Antibody Fv variants against the putative HTH-type transcriptional regulator YddM

The target was the putative HTH-type transcriptional regulator YddM from Enterobacterales.

Target sequence (residues written without a prefix): MRQFKISHPGEIIARDLEDLGVSGRRFALNIGVTPATVSRFLAGKTALTPTLAIRIAAALGSTPEFWLRLQSA

Starting Fv (heavy chain H: and light chain L:, each numbered sequentially): VH: QVQLVQSGAEVKKPGASVKVSCKASGYTFTSYYMHWVRQAPGQGLEWMGYINPYLGNTKYHQNFKDRVTMTRDTSISTAYMELSRLRSDDTAVYYCARDYRLMSPSLIFAYWGQGTTVTVSS VL: DIVMSQSPSSLSASVGDRVTITCKSSQSIYNVYFEKEMLAWYQQKPGKSPKLLIFWASERASGVPDRFSGSGSGTDFTLTISSLQPEDFATYYCQQSLSGATFGQGTKLEIK

In silico complex, binder last:
Amino acid sequence: MRQFKISHPGEIIARDLEDLGVSGRRFALNIGVTPATVSRFLAGKTALTPTLAIRIAAALGSTPEFWLRLQSA
Amino acid sequence: QVQLVQSGAEVKKPGASVKVSCKASGYTFTSYYMHWVRQAPGQGLEWMGYINPYLGNTKYHQNFKDRVTMTRDTSISTAYMELSRLRSDDTAVYYCARDYRLMSPSLIFAYWGQGTTVTVSS
Amino acid sequence: DIVMSQSPSSLSASVGDRVTITCKSSQSIYNVYFEKEMLAWYQQKPGKSPKLLIFWASERASGVPDRFSGSGSGTDFTLTISSLQPEDFATYYCQQSLSGATFGQGTKLEIK
């Protein structure tokens, strides 16, 4: 269990995947999204979209609104 | 160091309400879901629900959804659980428990408060 | 709710014994997104709050001695204490986290 300063949703999700031992590619397949989409998002190259937020919330919990609000902060 | 310090024991009459507090320290309060779990005397553990301290949204177990309200005050890093219309079978120790996962409700209870005994008797 | 059933309800054992506690879920608790079995084990001593021992079926929580291990998949899970110590006197609970949280009824471990 670690305490972190949080700046972006992609950072949180990348740390979750590391802790789970699930690659970004594997995660993309598990949520039905292209690996390129997830890779760009985790690298901070693209913003979280409502569509991706819905898929992330279904997989990781919380709500799509929570993930989108975390980004805007 | 993560600490969850709960309010003191309560004795209540049937039909009353109780509000238990849980003050968090040693971590960023708004970054982890807070759960409430109770344990009747000599019994097992029963999950009641959670609150996201960042947004304030909640999810309650069906058995409690009509009687429980979970809130928080981020300015003092404190979560609250209020149970209304108390019955004698609500007599239990009530725990707050912090989620293991950052920003997501894993329902793995990594850190626990010391518990608050609530006794409901006529 | 997913029902969690523990066996045995209680047992007595001696210091140094190998102890196994089992837990069965009423359905699979595997999470396809996490690729994990959503099973945790807690230790609770009299008058104390529960302490997390194991999560994701086999991951030992920080500070938990390595004599505690977990295993299993699907619906069948075990907690093993490889060499029982006097401080291991407690009640042990399994808990699923796939759909809400539900706990087993507990296994009381008494040291002879």
């Amino acid at each position: 269990m670690r305490q972190f300063k949080i700046s972006h949703p992609g950072e949180i999700i990348a740390r979750d995947l590391e802790d789970l031992g699930v690659s970004g590619r594997r995660f993309a397949l598990n949520i039905g999204v292209t690996p390129a989409t997830v890779s760009r998002f985790l690298a901070g190259k693209t913003a979280l979209t409502p569509t991706l937020a819905i898929r992330i919330a279904a997989a990781l919990g919380s709500t799509p609104e929570f993930w989108l609000r975390l980004q805007s902060a | 160091q993560v600490q969850l310090v709960q309010s003191g024991a309560e004795v209540k009459k049937p039909g009353a309400s109780v509000k238990v507090s849980c003050k968090a320290s040693g971590y960023t309060f708004t970054s982890y879901y807070m759960h409430w779990v109770r344990q009747a005397p000599g019994q097992g553990l029963e999950w009641m629900g959670y609150i996201n301290p960042y947004l304030g949204n909640t999810k309650y177990h069906q058995n409690f959804k009509d009687r429980v309200t979970m809130t928080r005050d981020t300015s003092i890093s404190t979560a609250y659980m209020e149970l209304s219309r108390l019955r004698s079978d609500d007599t239990a120790v009530y725990y707050c428990a912090r989620d293991y996962r950052l920003m997501s409700p894993s329902l793995i209870f990594a850190y626990w408060g010391q518990g608050t005994t609530v006794t409901v008797s006529s | 709710d997913i029902v969690m059933s523990q066996s045995p309800s209680s047992l007595s054992a001696s210091v140094g014994d190998r102890v196994t506690i089992t837990c069965k879920s009423s359905q699979s608790i595997y999470n396809v997104y996490f690729e994990k079995e959503m099973l945790a084990w807690y230790q609770q001593k009299p008058g104390k709050s529960p302490k997390l021992l194991i999560f994701w079926a086999s991951e030992r929580a920080s500070g938990v001695p390595d004599r505690f291990s977990g295993s299993g998949s699907g619906t069948d899970f075990t907690l093993t204490i490889s060499s029982l110590q006097p401080e291991d006197f407690a009640t042990y609970y399994c808990q699923q986290s796939l759909s809400g949280a539900t706990f087993g009824q507990g296994t009381k471990l008494e040291i002879k």

All structures and binding outcomes described here were computed, and none was measured.

Adding L:Y33->L, in CDR-L1, to the binder was predicted to make binding weaker. The tyrosine had rested against target residues N30, I31, A58 and A59, and with leucine the complex could not be modelled reliably. A smaller, branched side chain probably could not cover this patch as the flat ring did. The starting design remained the baseline.

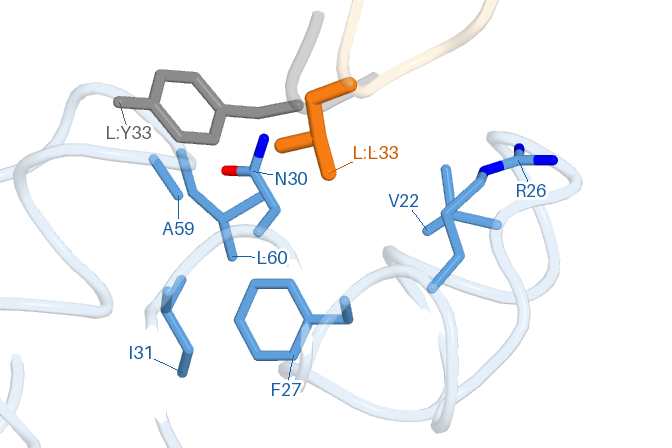
L:Y33->L near target N30, I31, A59 and L60, with the old side chain in gray, the new one in orange and target residues in blue. Each close-up shows one of several predicted models, with close polar atoms joined by dashes; only those that persist from model to model count as bonds in the text.

L:E59->R, in CDR-L2, appeared to leave predicted affinity for the target much higher. The glutamate had made no lasting contact, whereas arginine formed a salt bridge with target D19 and a hydrogen bond to its backbone. H:Y100 also gained a hydrogen bond to D19. Reversing the charge likely turned an unfavorable approach between acids into an attraction. This variant became the baseline.

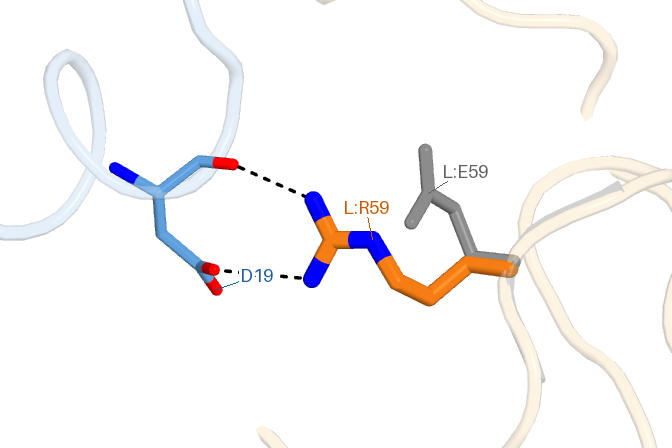
L:E59->R beside target D19.

The computed reading on H:R101->S in CDR-H3 together with L:K36->F in CDR-L1 was a probable large loss in affinity. H:R101 had formed a salt bridge with target D16 and a hydrogen bond to the L60 backbone, while L:K36 had lain against L20 and hydrogen-bonded to its backbone. The variant had no dependable binding geometry. Removing long, positive hydrogen-bond donors near an acidic stretch of the target was a plausible cause, but neither substitution was tested alone.

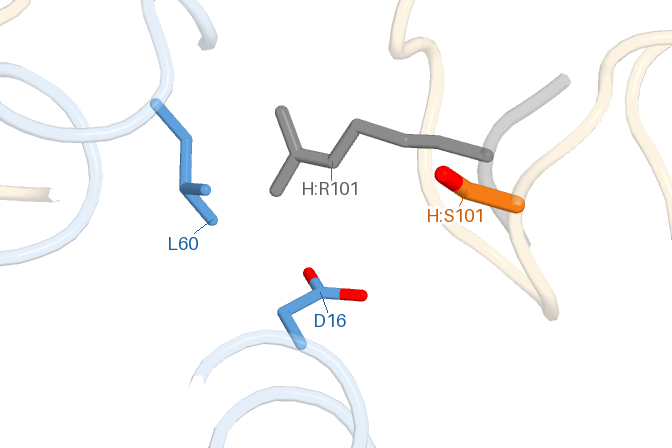
H:R101->S with target D16 and L60.

In the H:S104->D variant, the modelled interaction with the target was greatly weakened. This CDR-H3 serine had only grazed target D16, L60 and W67, yet with aspartate the Fv could not be placed with any certainty. The site may have had little tolerance for a larger, negative group between an acid and hydrophobic side chains.

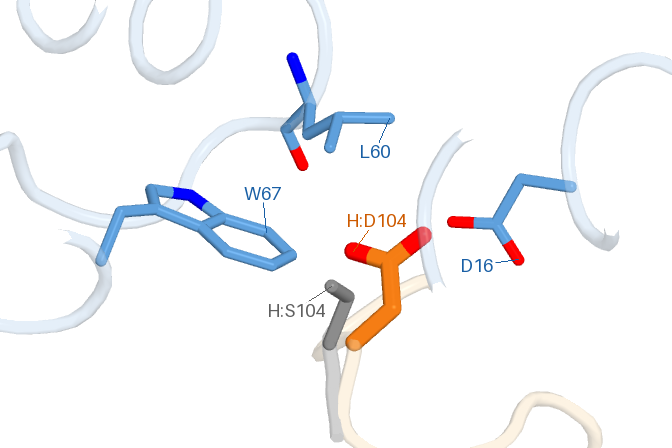
H:S104->D among target D16, L60 and W67.

Introducing L:R59->K was expected to make binding weaker. Lysine kept the salt bridge with target D19 but not the hydrogen bond to its backbone. Elsewhere, H:R101 lost its hydrogen bond to L60 and L:E35 its contact with V22, although new contacts appeared with target D16, I12 and N30. Positive charge alone seemed insufficient, perhaps because arginine's broader guanidinium group could reach the side chain and backbone of D19 at once. Arginine was kept.

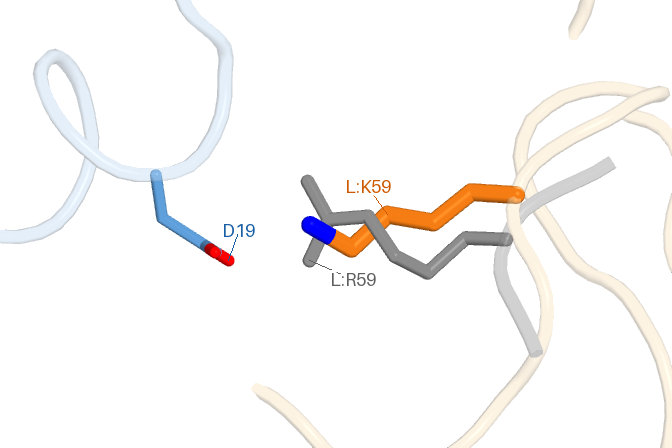
L:R59->K beside target D19.

L:Y33->E seemed to leave computed affinity far lower. In the baseline the ring lay against target N30, I31 and A59, and glutamate gave no trustworthy model of the complex. A likely reason was that a carboxylate, which is costly to take out of water, suited this largely nonpolar patch poorly.

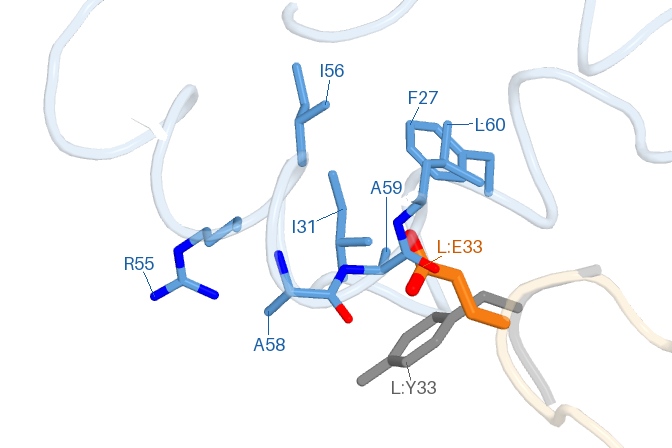
The L:Y33->E variant laid onto the baseline pose, with target F27, I31, A58, A59 and L60.

For L:W56->K, in CDR-L2, the prediction was a probable steep loss in affinity. Tryptophan had covered target D19 and L20. Lysine still touched L20 and hydrogen-bonded to its backbone, but it no longer contacted D19, and L:K36 lost its own hydrogen bond to that backbone. Other contacts, mostly in CDR-H3, were both gained and lost. The new lysine may merely have taken over an existing bond while giving up the broad indole surface.

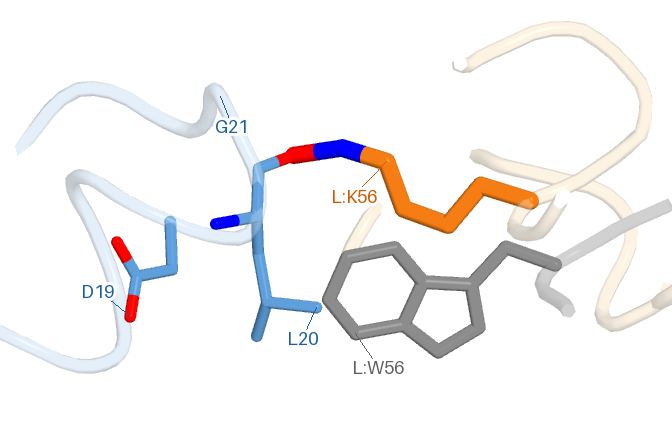
L:W56->K with target D19, L20 and G21.

In the L:R59->Y variant, the predicted interaction was sharply weakened. Tyrosine made no stable contact with the target, so the salt bridge and backbone hydrogen bond to D19 disappeared, as did the hydrogen bond from H:Y100. This resembled the state with glutamate. Across the residues tried here, a positive charge appeared necessary to engage D19, and arginine did so most fully.

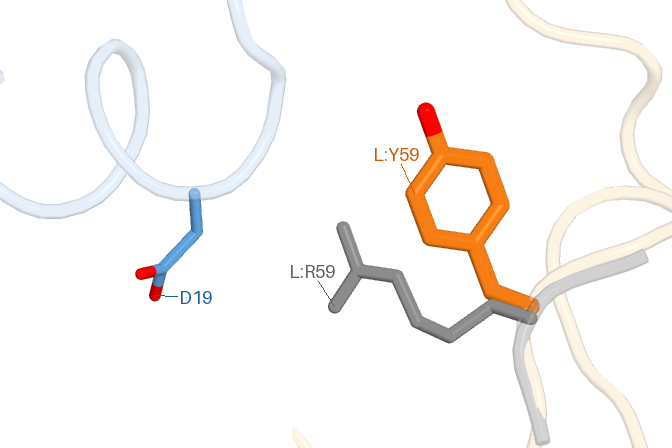
L:R59->Y beside target D19.

Putting L:Y33->G into the binder was predicted to make binding much weaker. The ring's packing against target N30, I31 and A59 gave way to glancing contact with V22, N30, A59 and L60, and H:Y54 lost contact with L70. Because glycine introduced no charge, the result suggested that the bulk of the tyrosine mattered in itself.

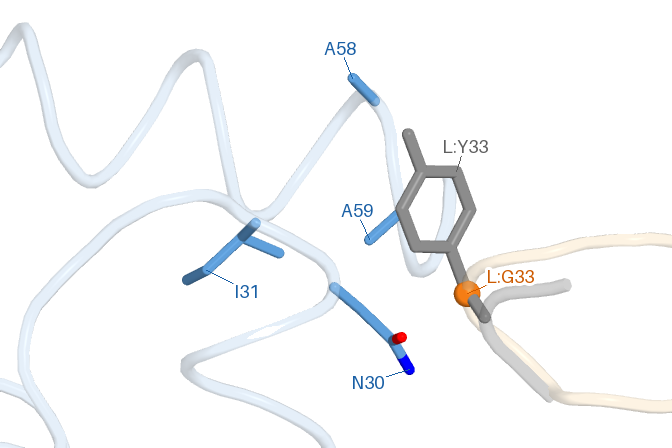
L:Y33->G with target N30, I31, A58 and A59.

L:F34->L, in CDR-L1, appeared to leave modelled affinity higher. Phenylalanine had contacted target L20 and L60, and leucine retained only L20. In CDR-H3, however, H:L102 now met I12, H:S104 met L60, and H:R101 lay against D16, though without its salt bridge. The smaller side chain may have let the heavy-chain loop settle more closely onto the target. The substitution joined L:E59->R in the baseline.

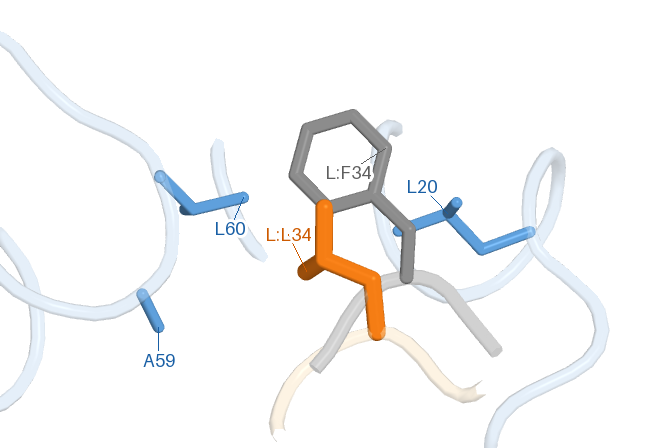
L:F34->L with target L20, A59 and L60.

The computed reading on H:Y54->F, in CDR-H2, was probably no real difference in affinity. Tyrosine had touched target I6 and L70, and phenylalanine kept the contact with L70. Neither the hydroxyl nor the contact with I6 seemed to contribute much. The baseline retained tyrosine.

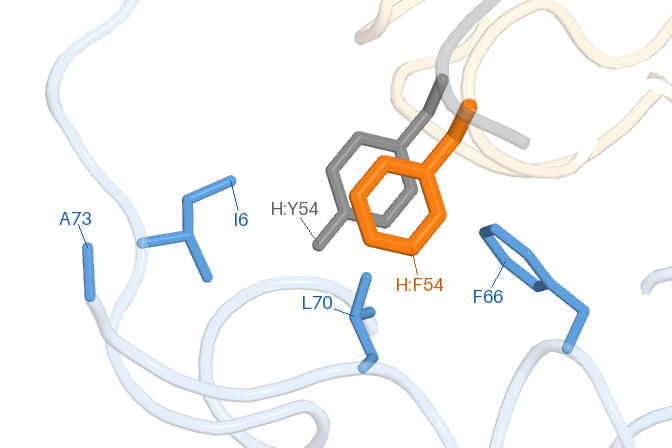
H:Y54->F with target I6, F66, L70 and A73.

In the variant combining H:Y33->V in CDR-H1 with H:L55->D in CDR-H2, the predicted interaction was strengthened. Valine gave up the tyrosine's hydrogen bond to target S62 and made no persistent contact of its own. Aspartate exchanged the leucine's packing against F66 and R69 for a salt bridge with R69. Contacts of H:S104 with L60 and H:P105 with G61 were also lost. The new charge pair may have outweighed these losses, but the effects of the two substitutions could not be separated. Both were carried into the baseline.

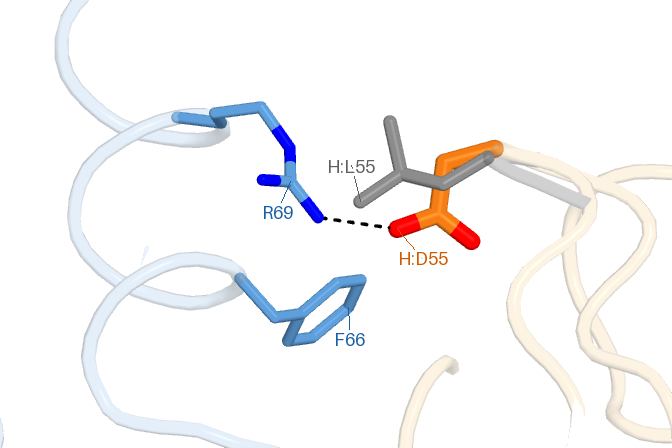
H:L55->D with target F66 and R69.

Adding H:L102->I, in CDR-H3, was expected to make binding no different. Leucine had lain against target F4 and I12, while isoleucine reached only F4. The position seemed to tolerate a differently branched hydrophobic residue of the same size. Leucine stayed in the baseline.

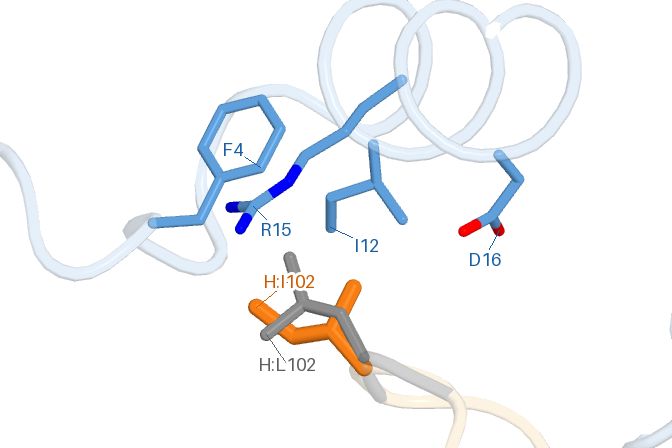
H:L102->I with target F4, I12, R15 and D16.

L:V32->P, in CDR-L1, seemed to leave predicted affinity about where it was. Both residues hydrogen-bonded to target N30 through their own backbone, which probably explained why exchanging the side chain mattered so little. The substitution was not carried forward.

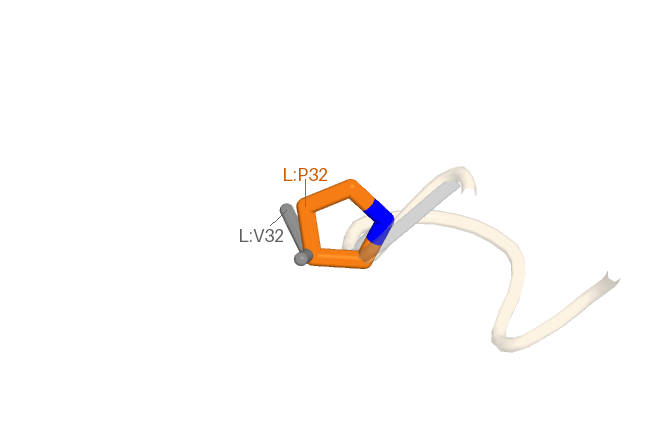
L:V32->P, with no target residue close enough to be drawn.

For H:S104->A together with H:A110->G, both in CDR-H3, the prediction was a probable loss in affinity. H:A104 touched target W67 as the serine had, and neither residue at H:110 made a steady contact. H:R101 regained its salt bridge with D16 and leaned on L60, but H:P105 lost contact with S62 and L:V32 lost its hydrogen bond to N30. The contacts did not clearly explain the result. Either the missing hydroxyl or the flexibility of glycine could have unsettled the loop, and neither substitution was kept.

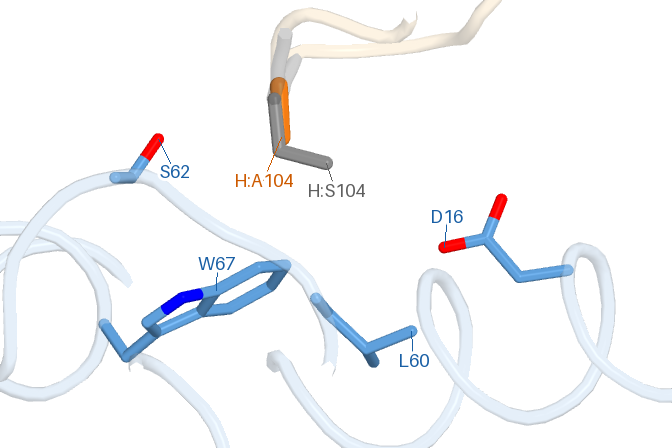
H:S104->A with target D16, L60, S62 and W67.

In the variant pairing H:M103->F in CDR-H3 with L:Y33->D, the computed interaction was severely weakened. Methionine had sat against target I12 and F66, while the tyrosine had covered N30, I31, A58 and A59 and hydrogen-bonded to N30 through its backbone. No reliable bound arrangement emerged for the variant. The earlier results at L:33 made the aspartate a likely cause, so the effect of phenylalanine at H:103 remained unknown.

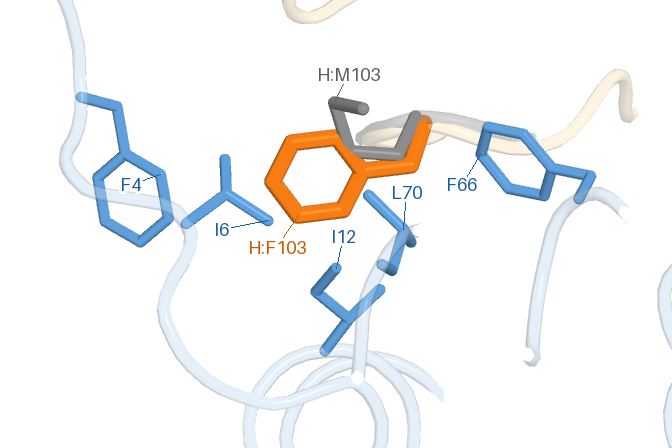
H:M103->F in the variant laid onto the baseline pose, with target F4, I6, I12, F66 and L70.

Introducing H:S31->D, in CDR-H1, was predicted to leave binding essentially unchanged. Serine had only brushed target F4, and aspartate made similarly faint contact with I6. At the rim of the interface, the added charge could probably remain in water. The baseline kept serine.

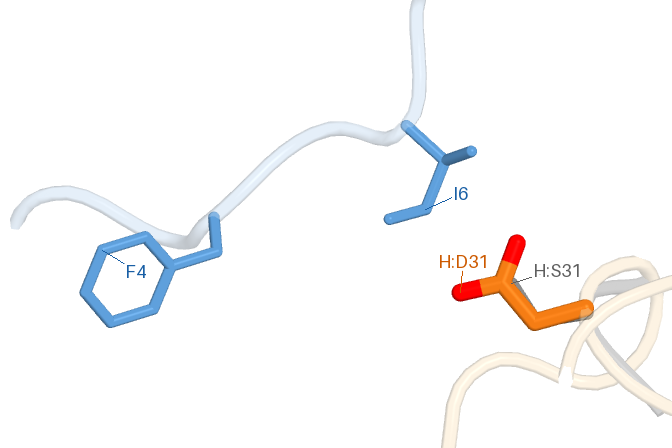
H:S31->D with target F4 and I6.

The best design overall carried L:E59->R, L:F34->L, H:Y33->V and H:L55->D. It was predicted to bind far better than the starting design, and its interface was modelled with confidence.

Final Fv: VH: QVQLVQSGAEVKKPGASVKVSCKASGYTFTSYVMHWVRQAPGQGLEWMGYINPYDGNTKYHQNFKDRVTMTRDTSISTAYMELSRLRSDDTAVYYCARDYRLMSPSLIFAYWGQGTTVTVSS VL: DIVMSQSPSSLSASVGDRVTITCKSSQSIYNVYLEKEMLAWYQQKPGKSPKLLIFWASRRASGVPDRFSGSGSGTDFTLTISSLQPEDFATYYCQQSLSGATFGQGTKLEIK

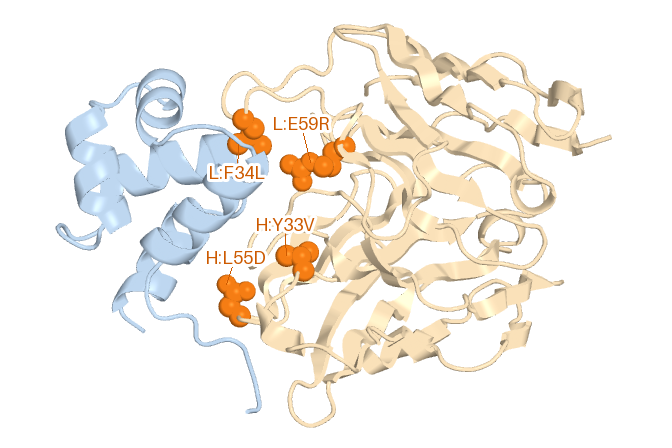
The whole final complex, with the target in pale blue, the binder in pale orange and the side chains that differ from the start as orange spheres.

Taken together, the predictions favored a light chain that gripped target D19 and L20 and covered the patch formed by N30, I31, A58 and A59. Arginine at L:59 engaged both the charge and the backbone of D19, supported by H:Y100. Tryptophan at L:56 spanned D19 and L20, and leucine was preferred to phenylalanine at L:34, next to L20. Tyrosine at L:33 outperformed every replacement tried, which pointed to a need for a large aromatic side chain. The final model also had L:K36 bonded to the L20 backbone and L:E35 paired with R26, although neither position was varied alone.

On the heavy chain, the favored design placed hydrophobic H:L102 and H:M103 against the surface formed by target F4, I12 and F66, a small, neutral serine at H:104 beside W67, and H:R101 against D16 and the L60 backbone. Aspartate at H:55 paired with R69, but was tested only alongside valine at H:33. The substitutions tried at H:31, H:54, H:102 and L:32 made little predicted difference. The predictions argued against a smaller or acidic residue at L:33, lysine at L:56, glutamate, tyrosine or even lysine at L:59, aspartate at H:104, and the paired replacements tried at H:101 with L:36 and at H:104 with H:110.